Fitting a nanobody to a charged surface on a response regulator

The chemical problem at this site is that its few greasy side chains, such as valines, sit among arginines and acidic residues. A binder has to cover nonpolar surface without stranding the charges around it. The target is a response regulator transcription factor from the Terrabacteria group, possibly a single domain of it.

Target sequence: MASGSLLRRDRADPCASGLPGGPRAVAPPDPVFRLGGVSEEDLTGRVLVVEDDEDIADVLRRSLRQEGHEVRSAASGEDGLRQAVEFVPDLVVLDLGLPDIDGVEVCRRLRADGDVPILILTARSDTDDRVEGLDAGADDYLVKPFERDELLARMRALLRRRPPRGTASLTVGDLVLNPGTREVTRGERVVDLTNREFELLEFLMRNERLVISRERLLEEVWGYDPTSMTNTIDVFISNLRRKLEEGGEDRILHTKRGAGYVVRV

Starting nanobody: QVQLVESGGGLVRPGGSLRLSCAASGSTSSIKAMGWYRQAPGKQRELVARILQKPLTYYADSVKGRFTISRDNAKNAVYLQMNSLKPEDTAVYYCNAIVTDYYPREYWGQGTQVTVSS

Predicted complex (target, then binder):
């Protein structure tokens, strides 16, 4: 948990990078990723905190830097969007209550350009914003006030890197998913998925025709302990199903009431 | 893992134009961002422009409206069109790529010299 001390720098470490946050440790000399490749480096990353409340931002910066992350913060949505391109974070922690633009819109714009993990911060009373943030492409949420350990656990899950399990495409009916390229199609139509939607779909497709419970999806896709997780699965399933059917295609992601979800023809 | 090769630098008069090119090879599917930095004599290296996978771009204030970054995903290349060049743009320009799959996360080209001189 604490300092793993396995962080290594690239042999061509660009000390002249000048980028805020300094250089990152580098993996062992062999390009083969045995020994977990760079397991200590998998625990740290570049984190952008978009939060206008300086007290909250300060707590986040200190807590995350203590864990070895390279951290920047932005006090507005516009500054957050600018820094997202300048800093290129591995994870964005996004408060939806921003002073200049709607935090849900910030989330949408970040997602439109890529798949950076987004953890939204929301107040208990903002149920609509929470649902809208997840619909806009956020990967998870955290309700304020939150415990430090809960924040860190969600961040570790979001920062977890997953090598491709194989290069062979998965096919169910007209639905094709390529794990290596992360491309998804229904027939000829390209389906644009968030990172979580892709991982969720891939898992369901690898278990084609098997009904998978919500608890198992939380464990296998989010890496969460089911006893501590919120009910975010239904929103992700709803979004995924909508995207899979936007071209008028037949239902392929089915709900088995009381049991879970299944991908089948 | 990722290798970057720049081209297109040179000597140009003030007001002129140059187009820098950077070709990426290796594990290019993991590239999240490509961009250009520059380092003038006696100054620190600074980010000039960056482009993510889709239209989100960044430009330093000193080059906005004069420089345009673009990418060709089929060729795994990024370009910097530099117009209305000024003597202050004289620097070594470095291509930079940021990846997600492996450390190191940043990769650099060897640099190409741009000199703006009357």
């Amino acid at each position: 948990m604490a300092s793993g001390s396995l962080l290594r720098r690239d042999r061509a470490d660009p000390c002249a990078s000048g980028l805020p946050g300094g250089p990152r440790a580098v993996a062992p000399p062999d390009p083969v990723f045995r020994l977990g490749g760079v397991s200590e480096e998998d625990l740290t990353g570049r984190v952008l905190v978009v939060e206008d409340d300086e007290d909250i931002a300060d707590v986040l910066r200190r807590s995350l830097r203590q864990e070895g992350h390279e951290v920047r913060s932005a006090a507005s949505g516009e500054d957050g969007l600018r820094q997202a391109v300048e800093f290129v974070p591995d994870l964005v922690v996004l408060d939806l209550g921003l002073p200049d633009i709607d935090g849900v819109e910030v989330c949408r714009r970040l997602r439109a350009d890529g798949d950076v993990p987004i953890l939204i911060l929301t107040a208990r009373s903002d149920t609509d914003d929470r649902v809208e943030g997840l619909d806009a492409g956020a990967d998870d949420y955290l309700v304020k006030p939150f415990e430090r350990d809960e924040l860190l656990a969600r961040m570790r899950a979001l920062l977890r890197r997953r090598p491709p399990r194989g290069t062979a495409s998965l096919t169910v009916g007209d639905l094709v998913l390529n794990p290596g390229t992360r491309e998804v199609t229904r027939g000829e139509r390209v389906v644009d998925l968030t990172n979580r939607e892709f991982e969720l779909l891939e898992f369901l497709m690898r278990n084609e025709r098997l009904v998978i419970s919500r608890e198992r999806l939380l464990e296998e896709v989010w890496g969460y302990d089911p006893t501590s997780m919120t009910n975010t699965i239904d929103v992700f399933i709803s979004n995924l199903r909508r995207k899979l059917e936007e071209g008028g295609e037949d239902r392929i992601l089915h709900t088995k009431r009381g049991a879970g979800y299944v991908v089948r023809v | 893992q990722v290798q970057l090769v720049e081209s297109g630098g040179g000597l140009v008069r003030p007001g002129g134009s140059l187009r820098l090119s950077c070709a990426a090879s290796g594990s290019t599917s993991s590239i999240k961002a490509m961009g250009w930095y520059r380092q003038a004599p006696g100054k620190q290296r600074e980010l000039v422009a960056r482009i993510l996978q889709k239209p989100l771009t960044y430009y330093a204030d000193s080059v906005k409206g004069r420089f345009t970054i673009s990418r060709d995903n089929a060729k795994n290349a990024v370009y910097l069109q530099m117009n209305s060049l000024k003597p202050e743009d004289t620097a070594v320009y470095y291509c930079n790529a940021i990846v997600t799959d492996y450390y190191p996360r940043e990769y650099w080209g060897q640099g190409t010299q741009v000199t703006v001189s009357s």

Numbering runs sequentially along each chain, not by an antibody scheme. Every structure and outcome here is computed, and none comes from an experiment. Each mutant is compared with the parent sequence, meaning the best design up to that point.

Y to K at position 102, in CDR3, is predicted to be harmless. The tyrosine rests against target F33, whereas the lysine finds no lasting partner and the pose shifts. That aromatic contact seems dispensable, and the parent sequence stays.

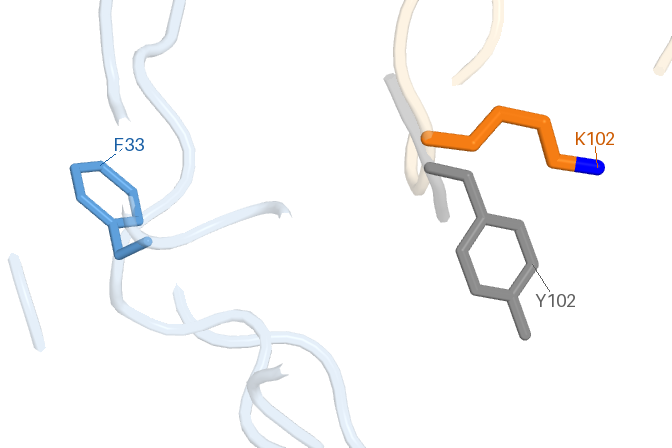
Y to K at position 102 beside target F33, with the old side chain gray, the new one orange and target residues blue. Here and below, any dashes link polar atoms that lie close in one sampled model; the text counts only contacts that most of the models share.

T to Y at position 57, with Y to N at position 103, is predicted to impair binding. In CDR2, T57 only grazes target V85, while Y103 in CDR3 hydrogen bonds to the backbone of target T44. The mutant cannot be placed reliably, and either substitution could be responsible.

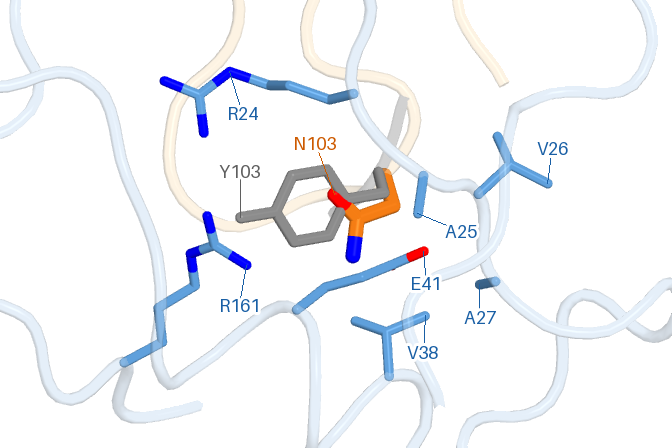
Y to N at position 103, overlaid on the parent pose near target V26, E41 and R161.

L to G at position 52, with V to A at position 99, is predicted to leave binding about the same. In CDR2, L52 lies against target V85 and D113, and glycine merely brushes D113. Position 99 has no stable contact either way. As the pose shifts, binder K54 reaches target A112, perhaps compensating, and binder E106 loses its salt bridge to target R46. Neither substitution is kept.

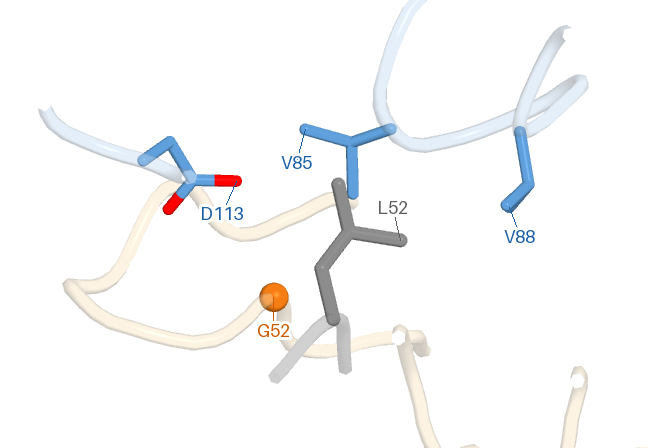
L to G at position 52 with target V85, V88 and D113.

Y to D at position 58, with T to Q at position 100, is predicted to weaken binding. The CDR2 tyrosine covers target R82, V85 and E86, and the backbone of T100 hydrogen bonds to target R161. No dependable pose emerges. Aspartate would cover less and bring negative charge near E86, though the two substitutions cannot be separated.

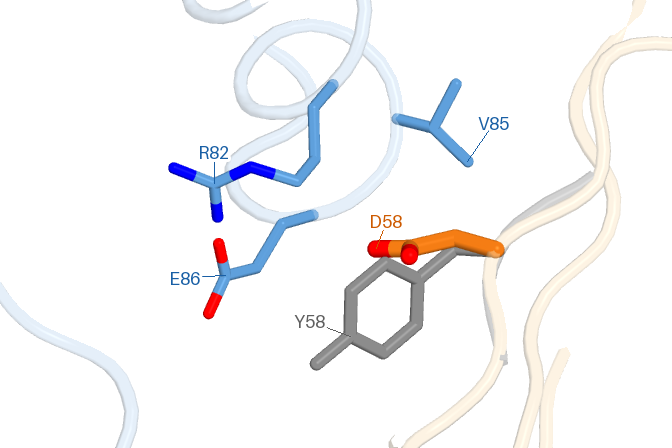
Y to D at position 58, overlaid on the parent pose with target R82, V85 and E86.

Y to S at position 102 is computed to be neutral. Serine also gives up target F33. In the shifted pose, binder T100 loses its bond to target R161 and binder K32 gains a salt bridge to target D90, so the contacts here appear exchangeable.

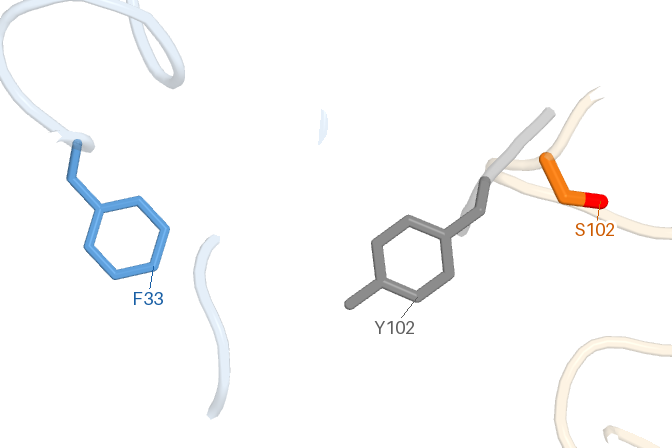
Y to S at position 102 beside target F33.

R to E at position 105, in CDR3, is predicted to make little difference. The arginine pairs with target D90 but sits near the like charge of target R161. Glutamate pairs with target R8 instead, while binder E106 lets go of target R46. These trades may roughly cancel, and the parent sequence stands.

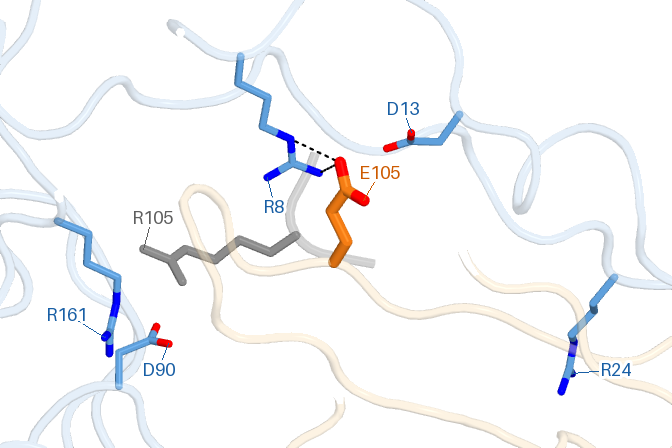
R to E at position 105 with target R8, D90 and R161.

The mutant with R to F at position 50 and Y to L at position 103 is predicted to bind worse. In CDR2, R50 lies across target V85 and V88 and hydrogen bonds to the backbone of E86. Neither new side chain can make the hydrogen bond its predecessor did, and the placement becomes uncertain.

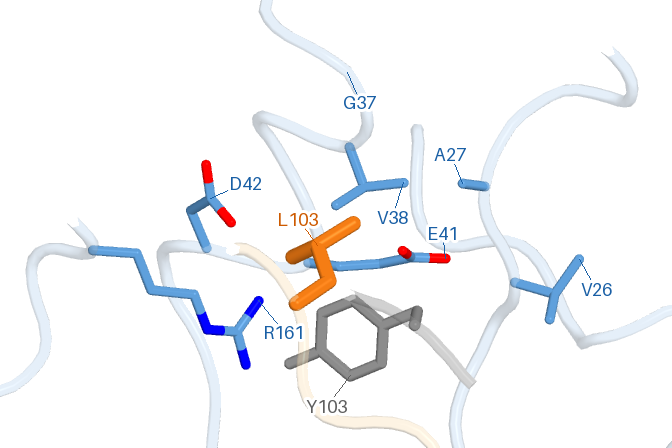
Y to L at position 103, overlaid on the parent pose near target V38, E41 and R161.

R to L at position 50, alone, is predicted to be harmful, again without a trustworthy pose. Leucine should suit the target's two valines but offers nothing to the backbone of E86, suggesting that greasiness is not enough.

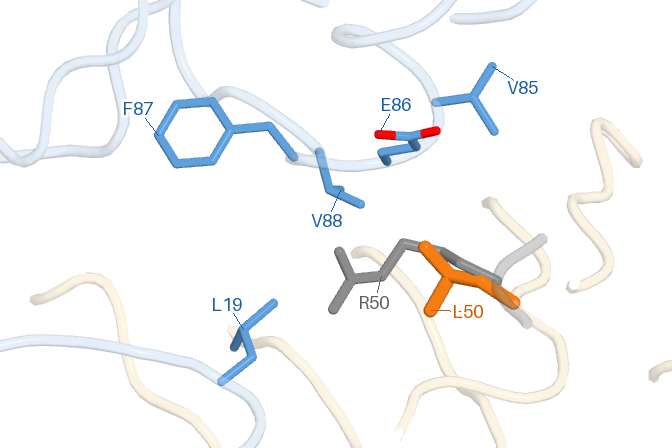
R to L at position 50 with target V85, E86 and V88.

R to M at position 50, with Y to A at position 58, is computed to be unfavorable. Methionine is long but lacks arginine's hydrogen bond donors, and alanine removes the ring covering target R82, V85 and E86. The pose is unresolved, and both losses may contribute.

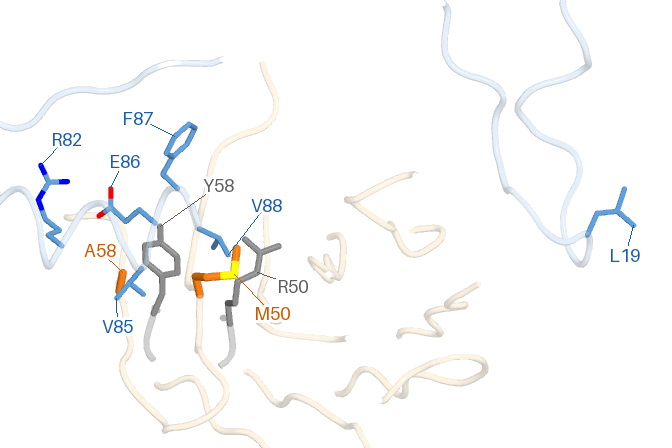
R to M at position 50 and Y to A at position 58 with target R82, V85, E86 and V88.

P to R at position 104, in CDR3, is predicted to strengthen binding greatly. Proline has no lasting contact, whereas arginine lies against target R46 and V88 and hydrogen bonds to the V88 backbone. Arginines can stack despite their like charge, and the new contacts apparently outweigh the repulsion. The pose shifts, costing binder T100 its bond to target R161 and binder R105 its salt bridge to target D90, but also ending R105's closeness to R161. This mutant becomes the parent sequence.

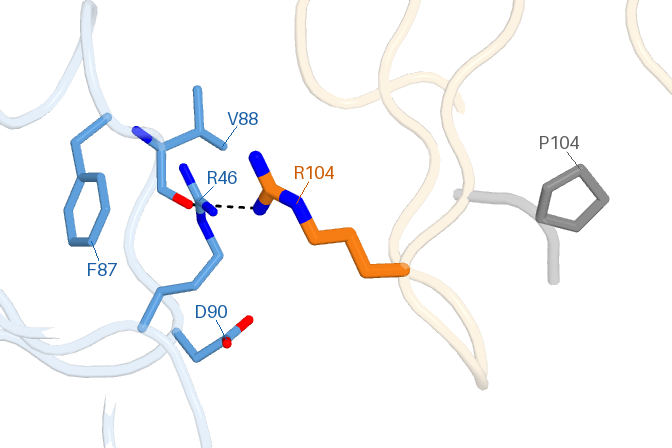
P to R at position 104, with the old binder overlaid on the new pose beside target R46, F87, V88 and D90.

L to F at position 52 is predicted to impair binding severely, and no credible pose remains. Since glycine is tolerated here, the likely trouble is a ring too bulky for the space by target V85 and D113.

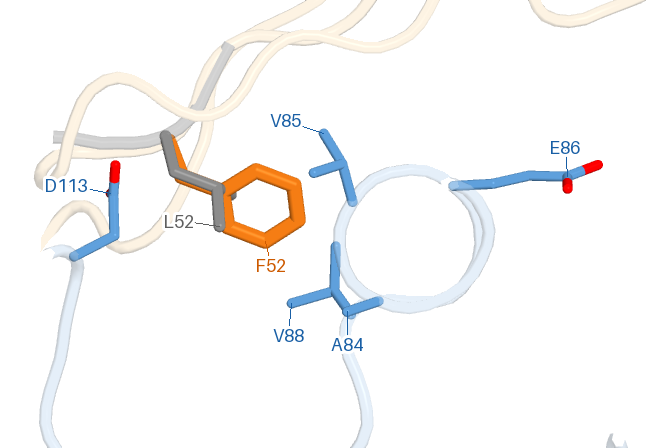
L to F at position 52, overlaid on the parent pose with target V85, V88 and D113.

With Y to R at position 58, the design is predicted to bind far worse. The model cannot settle on a placement. Arginine might pair with target E86, but it would also approach target R82 and replace the ring over V85, which probably matters more.

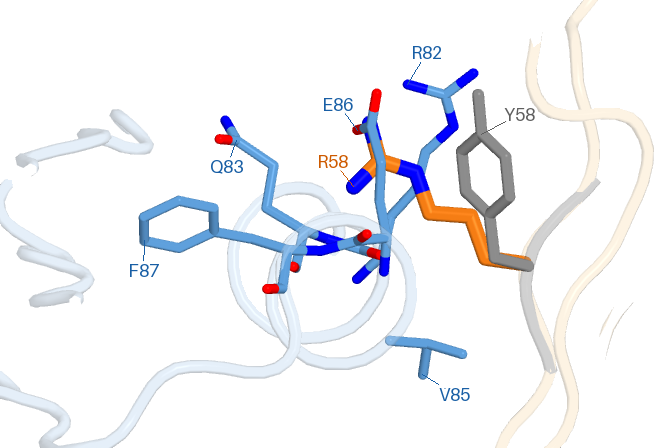
Y to R at position 58, overlaid on the parent pose with target R82, V85 and E86.

Q to K at position 53, in CDR2, is predicted to be harmless, and is not kept. The pose shifts, but both residues hydrogen bond to target D113 through their own backbone, which plausibly explains the tolerance.

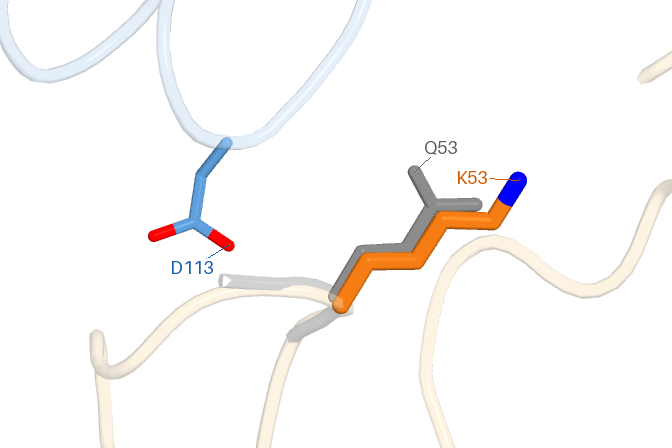
Q to K at position 53, with the old binder overlaid on the new pose beside target D113.

Y to P at position 58, with Y to V at position 103, is computed to be strongly unfavorable. No reliable pose is found. Y103 only skims target R161 in this parent sequence, so suspicion falls on the ring lost from target R82, V85 and E86, without proof.

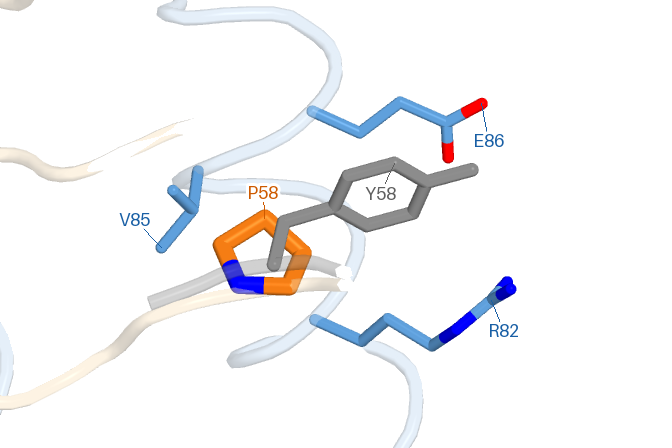
Y to P at position 58, overlaid on the parent pose with target R82, V85 and E86.

R to K at position 50 is predicted to weaken binding sharply. Lysine keeps the charge, the contact with target V85 and V88, and the bond to the E86 backbone. It lacks arginine's second bond, to the V85 backbone, and the nanobody takes a different pose. Together with the nonpolar replacements, this suggests a need for arginine's broad, multi-donor tip.

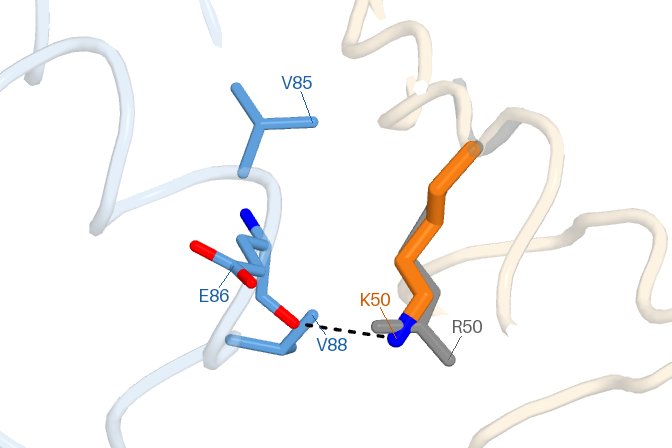
R to K at position 50, with the old binder overlaid on the new pose beside target V85, E86 and V88.

L to G at position 52, with P to I at position 55, is predicted to improve binding. Glycine keeps only faint contact with target V85 and D113. Proline just grazes D113, but isoleucine makes a backbone hydrogen bond to it, plausibly using the amide hydrogen that proline lacks. CDR2 settles differently, with binder Q53 now touching target G114 and bonding to the D115 backbone. The gain belongs to the pair, and both substitutions enter the parent sequence.

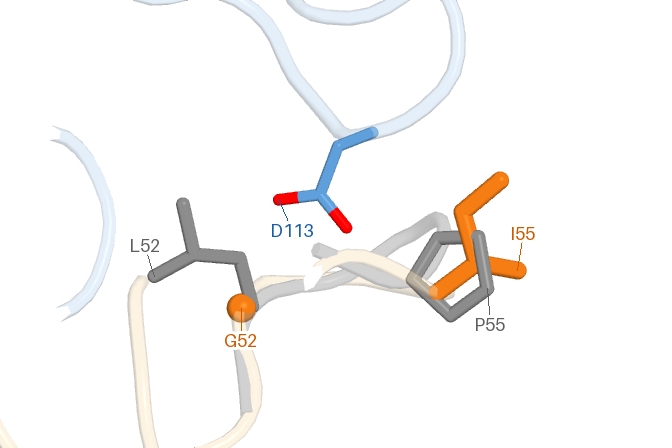
L to G at position 52 and P to I at position 55, with the old binder overlaid on the new pose beside target D113.

R to P at position 104, with R to Q at position 105, is predicted to be harmful. Proline still touches target R46 but loses arginine's bonds to the backbone of F87 and V88, and binder Y102 slips off target P164. Position 105 has no lasting contact either way, making position 104 the likelier cause. The parent sequence is retained.

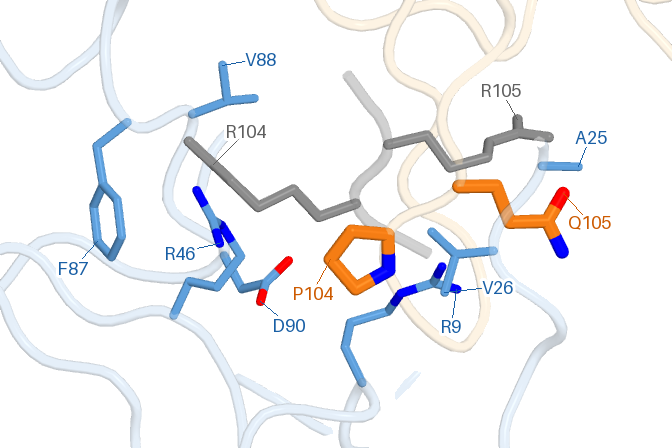
R to P at position 104 and R to Q at position 105 with target R46, F87, V88 and D90.

The best design carries L to G at position 52, P to I at position 55 and P to R at position 104. It is predicted to bind far better than the start, with a confidently modelled interface.

Final nanobody: QVQLVESGGGLVRPGGSLRLSCAASGSTSSIKAMGWYRQAPGKQRELVARIGQKILTYYADSVKGRFTISRDNAKNAVYLQMNSLKPEDTAVYYCNAIVTDYYRREYWGQGTQVTVSS

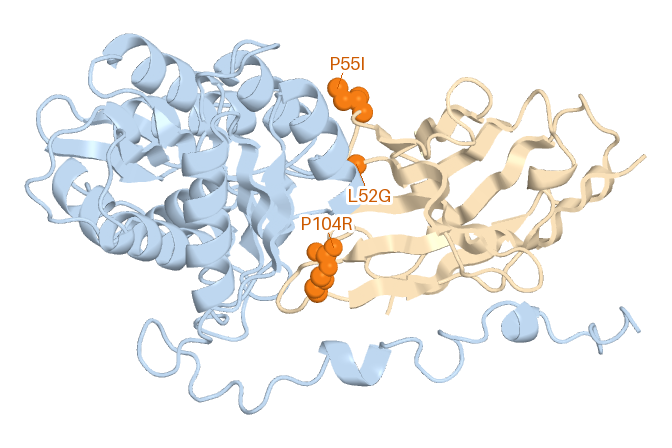
The final complex, with the target pale blue, the binder pale orange and the changed side chains as orange spheres.

The predictions favor a binder that covers target V85 and V88 while hydrogen bonding to the backbone around them. That means arginine at binder positions 50 and 104, and tyrosine at 58 across target R82, V85 and E86. They also favor a CDR2 whose backbone, from positions 53 to 56, bonds to target D113, here with glycine at 52 and isoleucine at 55. Binder K32 pairs with target D115, and A33 and I98 touch target V88, though these are untested. Positions 102 and 105 are permissive in the starting design, and 53 accepts lysine. The predictions argue against lysine or nonpolar residues at 50, a bulky ring at 52, losing the tyrosine at 58, and proline at 104.